The target is a MADF domain-containing protein, or possibly one domain of it. The site is a mostly helical surface with adjoining loops, mixing hydrophobic and charged side chains, and the binder is a nanobody.

Target: MAPCKEEKKFLLELIDMYRSLPALWQIKSKEYSDRQTKDSAYETLLHKYREYYKEGTKDELKKKLNALRTNFRKELKKINDSQKSGAGTAEVYESSQWCFNALLFLVDQETPAPSTSTIQLSQRDTTQEVSDLSF

Starting nanobody: DVQLQASGGGSVQAGGSLRLSCVASQNISELFFLGWYRQVPGSQRERVALIVKKHKDYAGSVEGRFTISRDNAKNSIYLQMNNLKPEDSAVYYCRAYKDKDYWGQGTQVTVSS

Predicted complex (target, then binder):
């Protein structure tokens, strides 16, 4: 069910507050690895969440954030896949997610980060490690 | 492989403007994520601006002063930087992503007070 105008406005404010709390989304930050900072950030965001969803729980908030991130990741993949088809710009997929622009701050966290040397490094490191572990 | 060449850096006084350019070796209409990042020595590289299709995003510290754009005909990505401040001094890197990351070599921006 698509959110109404008032709910969309609230959710954009929630997303903006989420953006200001890197402990909740910026995987490589030190705040993300600090449990006390992360717990405090969740309580801050939960307080905002309850302005609209009066009886909201931390678990419900986490599920909402995960759904937003999952849908965002799907939209990114659709856009990326449409560009690989060799189609012109007019045929490249346009996101229908109403909050897509508001979630762009997550792009570095949601794009695949393939290792170009994983196979080569794994072969060298695995050989070295196997001899040390006597497999 | 995509090669990216960044240029347009230099020294300016506070309040000045610069336009950074990044030329790609491939058709940029086929590149997915295009962005500008900056780094000062001893710090992590930070995203300044991003473009995905028609959607743009900016770091809060540059909102309203910087504009990212692209010109598919010239295989180029631009960063227009207005009202520059000393804290904008950094090496600026362009980034393109498709199946993996491609980075430009960087261009130095120095803003004097």
């Amino acid at each position: 069910m698509a959110p109404c105008k008032e709910e969309k406005k609230f959710l954009l404010e929630l997303i903006d507050m989420y953006r200001s709390l890197p402990a909740l989304w910026q995987i490589k930050s030190k705040e993300y690895s600090d449990r006390q900072t992360k717990d405090s950030a969740y309580e801050t965001l939960l307080h905002k969440y309850r302005e609209y969803y009066k009886e909201g729980t931390k678990d419900e908030l986490k599920k909402k954030l995960n759904a937003l991130r999952t849908n965002f990741r799907k939209e990114l993949k659709k856009i990326n896949d449409s560009q690989k088809s060799g189609a012109g710009t007019a045929e490249v997929y346009e996101s229908s997610q109403w909050c897509f622009n508001a979630l762009l701050f997550l792009v570095d966290q949601e794009t695949p980060a393939p290792s170009t040397s994983t196979i080569q490094l794994s072969q060298r490191d695995t050989t070295q490690e196997v001899s040390d572990l006597s497999f | 492989d995509v090669q990216l060449q960044a240029s347009g850096g230099g020294s300016v006084q506070a309040g000045g403007s610069l336009r950074l350019s990044c030329v790609a070796s491939q058709n940029i209409s086929e590149l997915f994520f295009l962005g500008w990042y900056r780094q000062v020595p001893g710090s992590q590289r930070e995203r300044v601006a991003l473009i995905v299709k028609k959607h743009k995003d900016y770091a809060g510290s540059v909102e309203g002063r910087f504009t990212i754009s692209r010109d598919n005909a010239k295989n180029s990505i631009y960063l227009q930087m207005n009202n520059l401040k000393p804290e904008d001094s950094a090496v600026y890197y362009c980034r393109a992503y498709k199946d993996k990351d491609y980075w430009g070599q960087g261009t130095q921006v120095t803003v004097s007070s």

Both chains are numbered sequentially, without an antibody numbering scheme. Initially, the binder's CDR1 and CDR2 cover the target's L76, I79, F100, L104 and V107, while its Y37, R47 and R95 surround the target's D108. All structures and effects here come from comparing computed models, and none is measured. Replacements are always in the binder, and each design is compared with the reference, the best design so far.

## Design 1

F33W and H55D together leave the ranking about the same. In CDR1, W33 keeps the packing against the target's V107 and T111 and adds a hydrogen bond to T111. In CDR2, D55 gives up histidine's packing on the target's F100 and L104. Gain and loss may cancel, and neither replacement is kept.

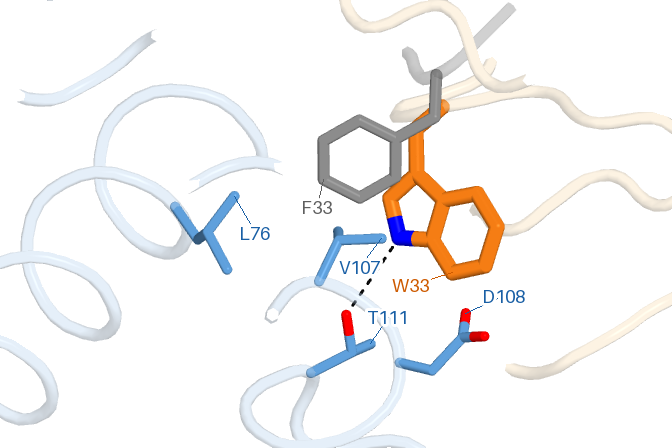
F33W beside the target's L76, V107, D108 and T111, with the old side chain gray, the new one orange and target residues blue. Throughout, dashed lines are the polar contacts of just the one model drawn; the description keeps to bonds found in a majority of the models.

## Design 2

With F32L and K53N, the modelled interaction gets stronger. L32 still touches the target's I79 and N80 but leaves L76, and N53 loses lysine's contacts with the target's V92 and E94. These losses do not explain the improvement, though new hydrogen bonds elsewhere might: binder H55 to target N101, and binder D99 to target N80. This becomes the reference.

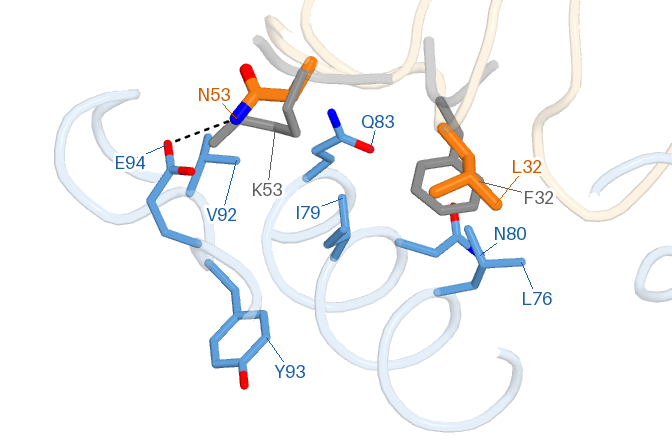
F32L and K53N near the target's I79, N80, V92 and E94.

## Design 3

E30R with Y97W is expected to enhance affinity. Position 30 only grazes the target with either charge. In CDR3, the larger W97 extends tyrosine's packing from the target's T111 to P112, a plausible but unisolated source of the gain. Both replacements are carried forward.

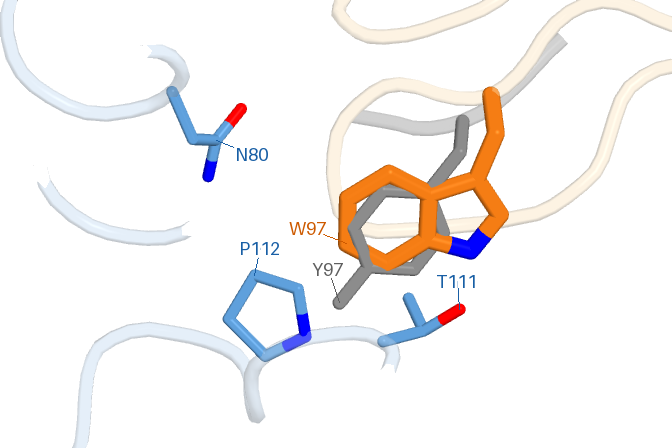
Y97W with the target's N80, T111 and P112.

## Design 4

Combining H55Y and W97Y gives a design that ranks worse. Y55 reaches the backbone of the target's S95 and stays on F100, but loses L104 and the hydrogen bond to N101. Y97 touches the same residues as tryptophan, with a smaller ring. Either could be responsible, and the reference stands.

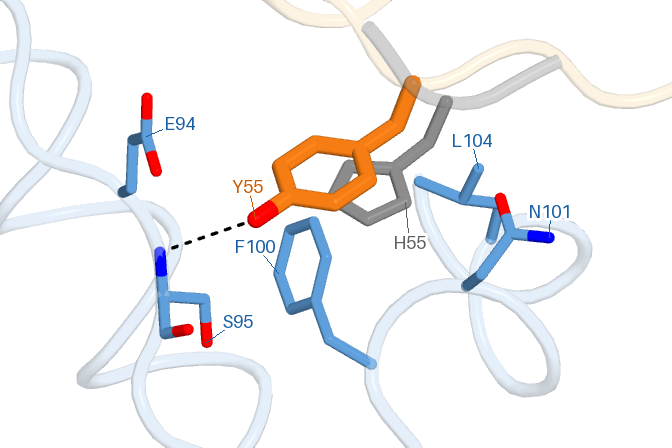
H55Y among the target's E94, S95, F100, N101 and L104.

## Design 5

The predicted effect of R30T and F33Y is neutral. T30 remains peripheral. Y33 keeps the packing on the target's V107 and adds hydrogen bonds to D108 and T111. These bring no net benefit, perhaps because polar groups must shed water to form them, and the pair is dropped.

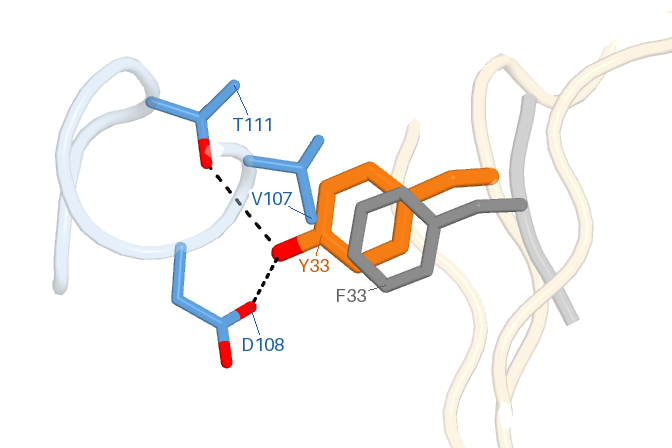
F33Y beside the target's V107, D108 and T111.

## Design 6

N53I and K56M produce no clear change in ranking. In the current reference, N53 hydrogen-bonds to the target's E94; isoleucine trades this for packing on I79 and V92, apparently an even exchange. Position 56 hardly meets the target before or after. Neither is retained.

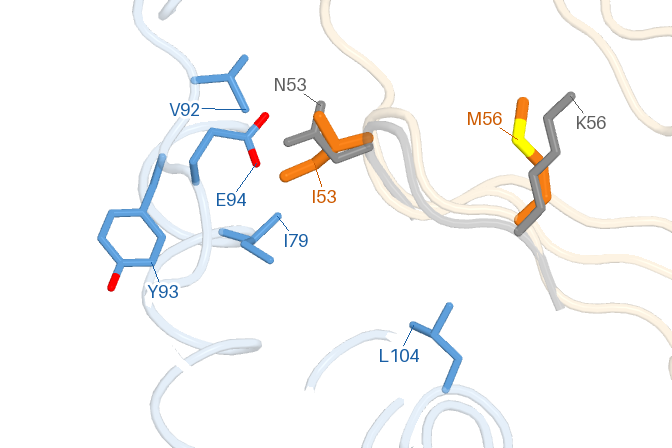
N53I and K56M with the target's I79, V92, E94 and L104.

## Design 7

Carrying H55R alone, the nanobody is predicted to bind more tightly. Like histidine, arginine packs on the target's F100 and hydrogen-bonds to N101. It leaves L104, but its long, positively charged side chain adds a salt bridge to E94 and a hydrogen bond to the S95 backbone, which probably explains the gain. CDR1 also resettles, bringing binder L32 onto target V92 and binder F33 onto target L76. This is the new reference.

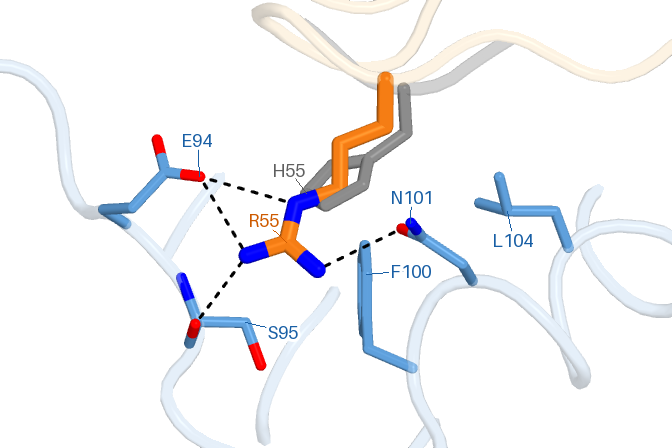
H55R among the target's E94, S95, F100, N101 and L104.

## Design 8

For F33W with K56T, the predicted effect is strongly negative. F33 in the reference nestles against the target's L76, I79, N80, Q83 and T111. W33 instead lies on V107, D108 and T111, and the binder shifts. Position 56 remains marginal, so suspicion falls on tryptophan's bulk. Both are discarded.

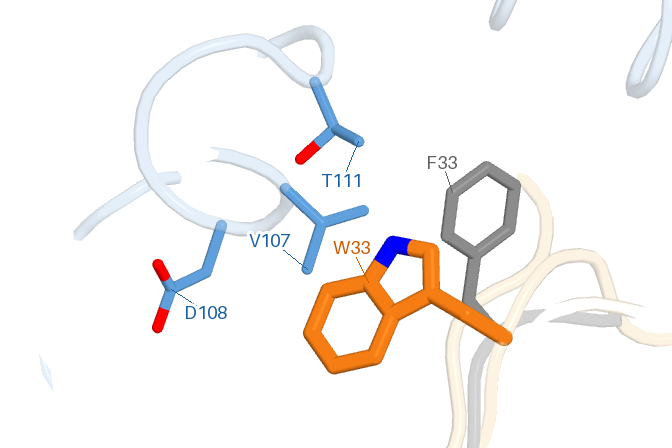
F33W near the target's V107, D108 and T111, with the old binder laid onto the new pose.

## Design 9

L50F and Y58H make the modelled interaction much weaker. In CDR2, F50 touches the target's L104 and V107 just as leucine does, while H58 loses the backbone hydrogen bond to the target's R19. The binder moves, perhaps crowded by the ring at 50 or loosened at 58. The reference is unchanged.

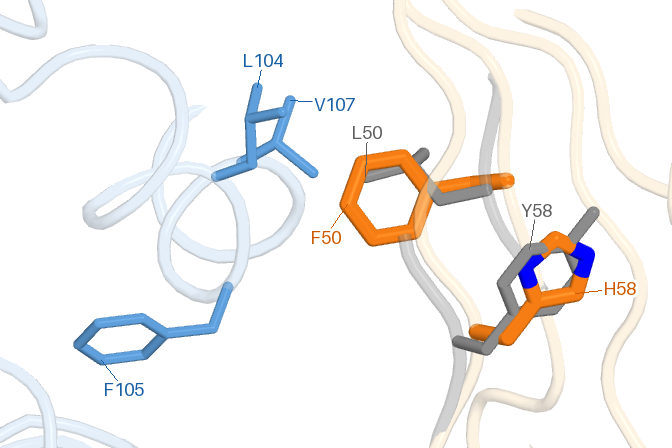
L50F by the target's L104, F105 and V107, with the old binder laid onto the new pose.

## Design 10

On its own, F33W ranks far worse and is rejected. Tryptophan keeps the target's L76 and T111 and gains V107, but loses I79, N80 and Q83. This replacement alone can therefore account for design 8. Its apparent tolerance in design 1, where position 33 lies against V107 and T111 already, suggests that size matters once phenylalanine occupies the snugger spot by I79.

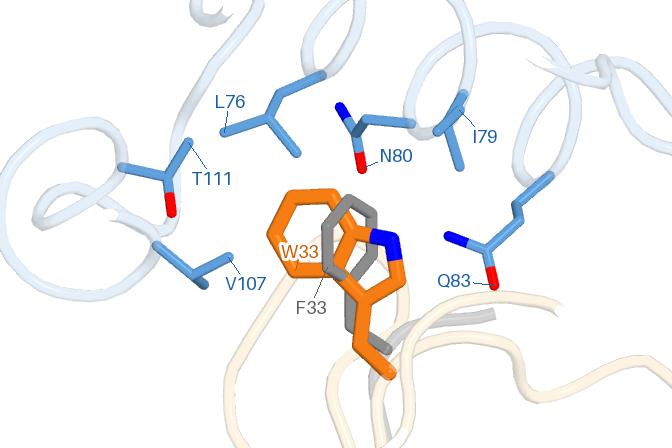
F33W with the target's L76, I79, N80, Q83, V107 and T111.

## Design 11

L32N plus V52L is expected to reduce affinity sharply. Polar N32 retains only packing on the target's Q83, losing hydrophobic I79 and V92. The longer L52 exchanges the target's I79 for L76, and binder F33 also leaves I79. The pair seems to dismantle the cluster around that isoleucine, and is not kept.

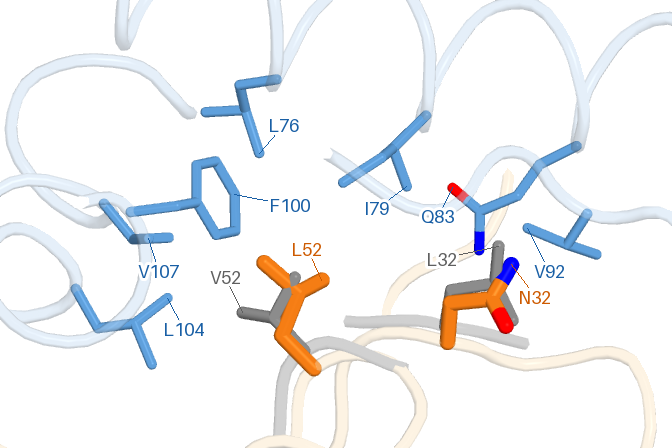
L32N and V52L around the target's L76, I79, Q83, V92, F100 and L104.

## Design 12

With R55Y, the binder is predicted to bind more weakly. Tyrosine preserves packing on the target's F100 and N101 but loses the E94 salt bridge and both hydrogen bonds. Binder K54 picks up E94, evidently without making up the difference. Packing alone seems insufficient here, so arginine stays.

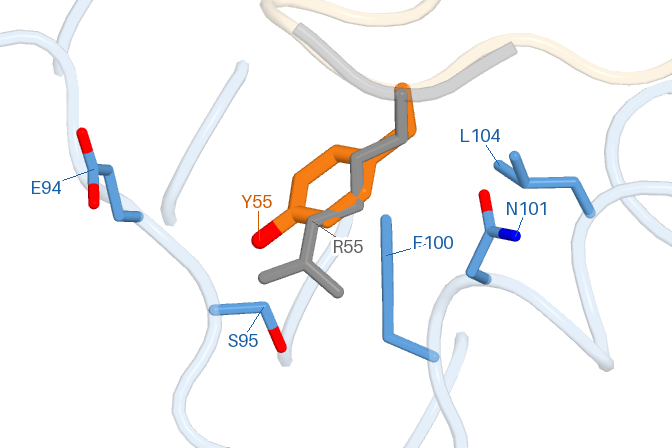
R55Y among the target's E94, S95, F100, N101 and L104.

## Design 13

K56T by itself leaves the modelled interaction essentially unchanged. Lysine and threonine both merely brush the target's L104, which supports attributing design 8's decline to W33. The reference keeps lysine.

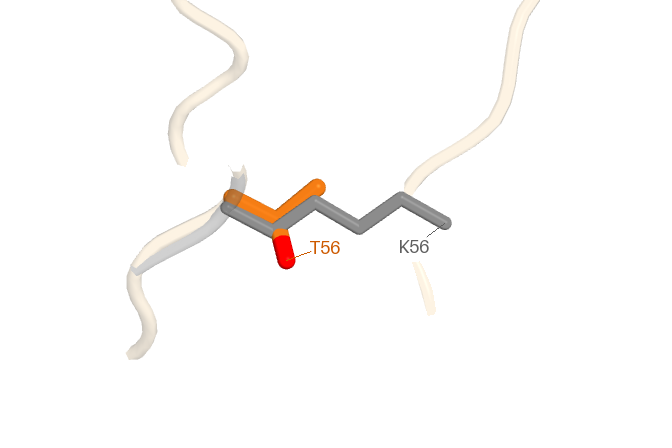
K56T, with no target residue close enough to be drawn.

## Design 14

The design with R30K and D57T ranks far worse and is set aside. It yields no reliable binding arrangement, so its contacts cannot be read. In the reference, R30 rests on the target's G86 and D57 forms a salt bridge with the target's R19. Removing that charge pair is the likelier cause, as lysine at 30 is a conservative change.

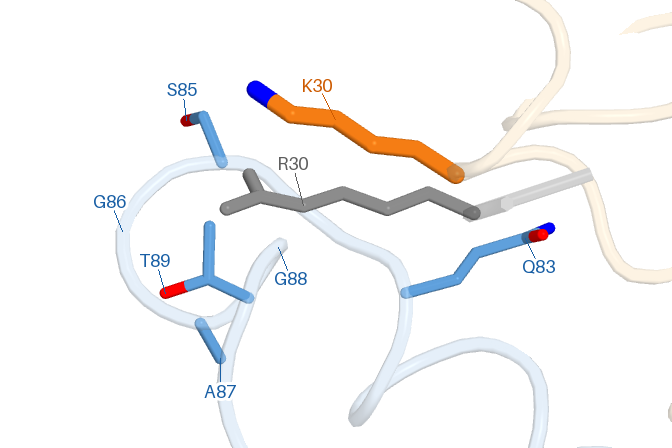
R30K near the target's Q83, S85, G86, A87 and G88.

## Design 15

L32P and D57V have a large negative predicted effect. P32 keeps the target's I79 and Q83 but loses V92 and the backbone hydrogen bond to Q83. V57 still packs on the target's L104 but cannot pair with R19. Either loss could matter, and neither replacement is adopted.

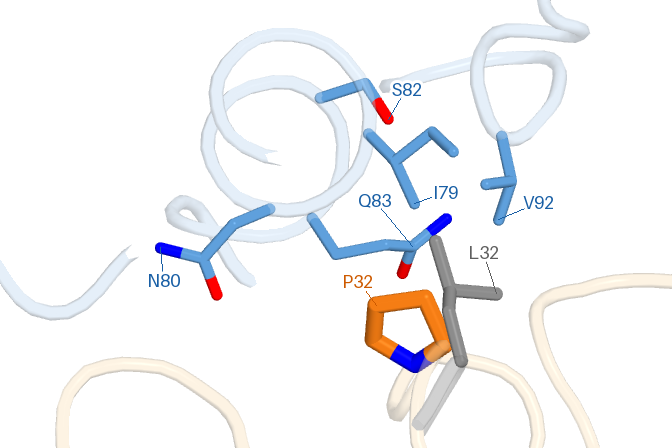
L32P beside the target's I79, N80, S82, Q83 and V92.

## What the target favors

The best is design 7, carrying E30R, F32L, K53N, H55R and Y97W. It ranks far better than the start, with a confidently predicted interface.

Final nanobody: DVQLQASGGGSVQAGGSLRLSCVASQNISRLLFLGWYRQVPGSQRERVALIVNKRKDYAGSVEGRFTISRDNAKNSIYLQMNNLKPEDSAVYYCRAWKDKDYWGQGTQVTVSS

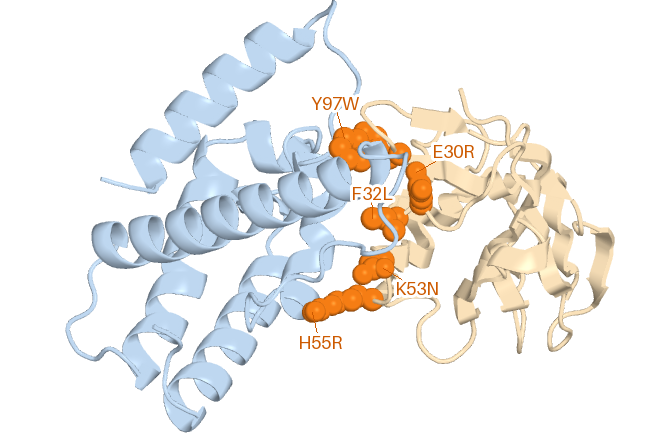
The final complex, with the target pale blue, the binder pale orange and side chains that differ from the start as orange spheres.

The predictions favor closely fitted hydrophobic side chains at the centre: binder L32, F33 and V52 around target I79, and binder L50 on target L104 and V107. Around these, they favor complementary charges, with binder R55 facing target E94, binder D57 facing target R19, and binder R47 and R95, never varied, facing target D108. Binder W97 adds a broad ring against target N80 and T111, while positions 30, 53 and 56 appear more permissive.

The clearest things to avoid in this arrangement are tryptophan at binder position 33 and tyrosine at 55. On evidence from paired replacements only, the predictions also discourage larger residues at 50 and 52, asparagine or proline at 32, histidine at 58, and removing the negative charge at 57.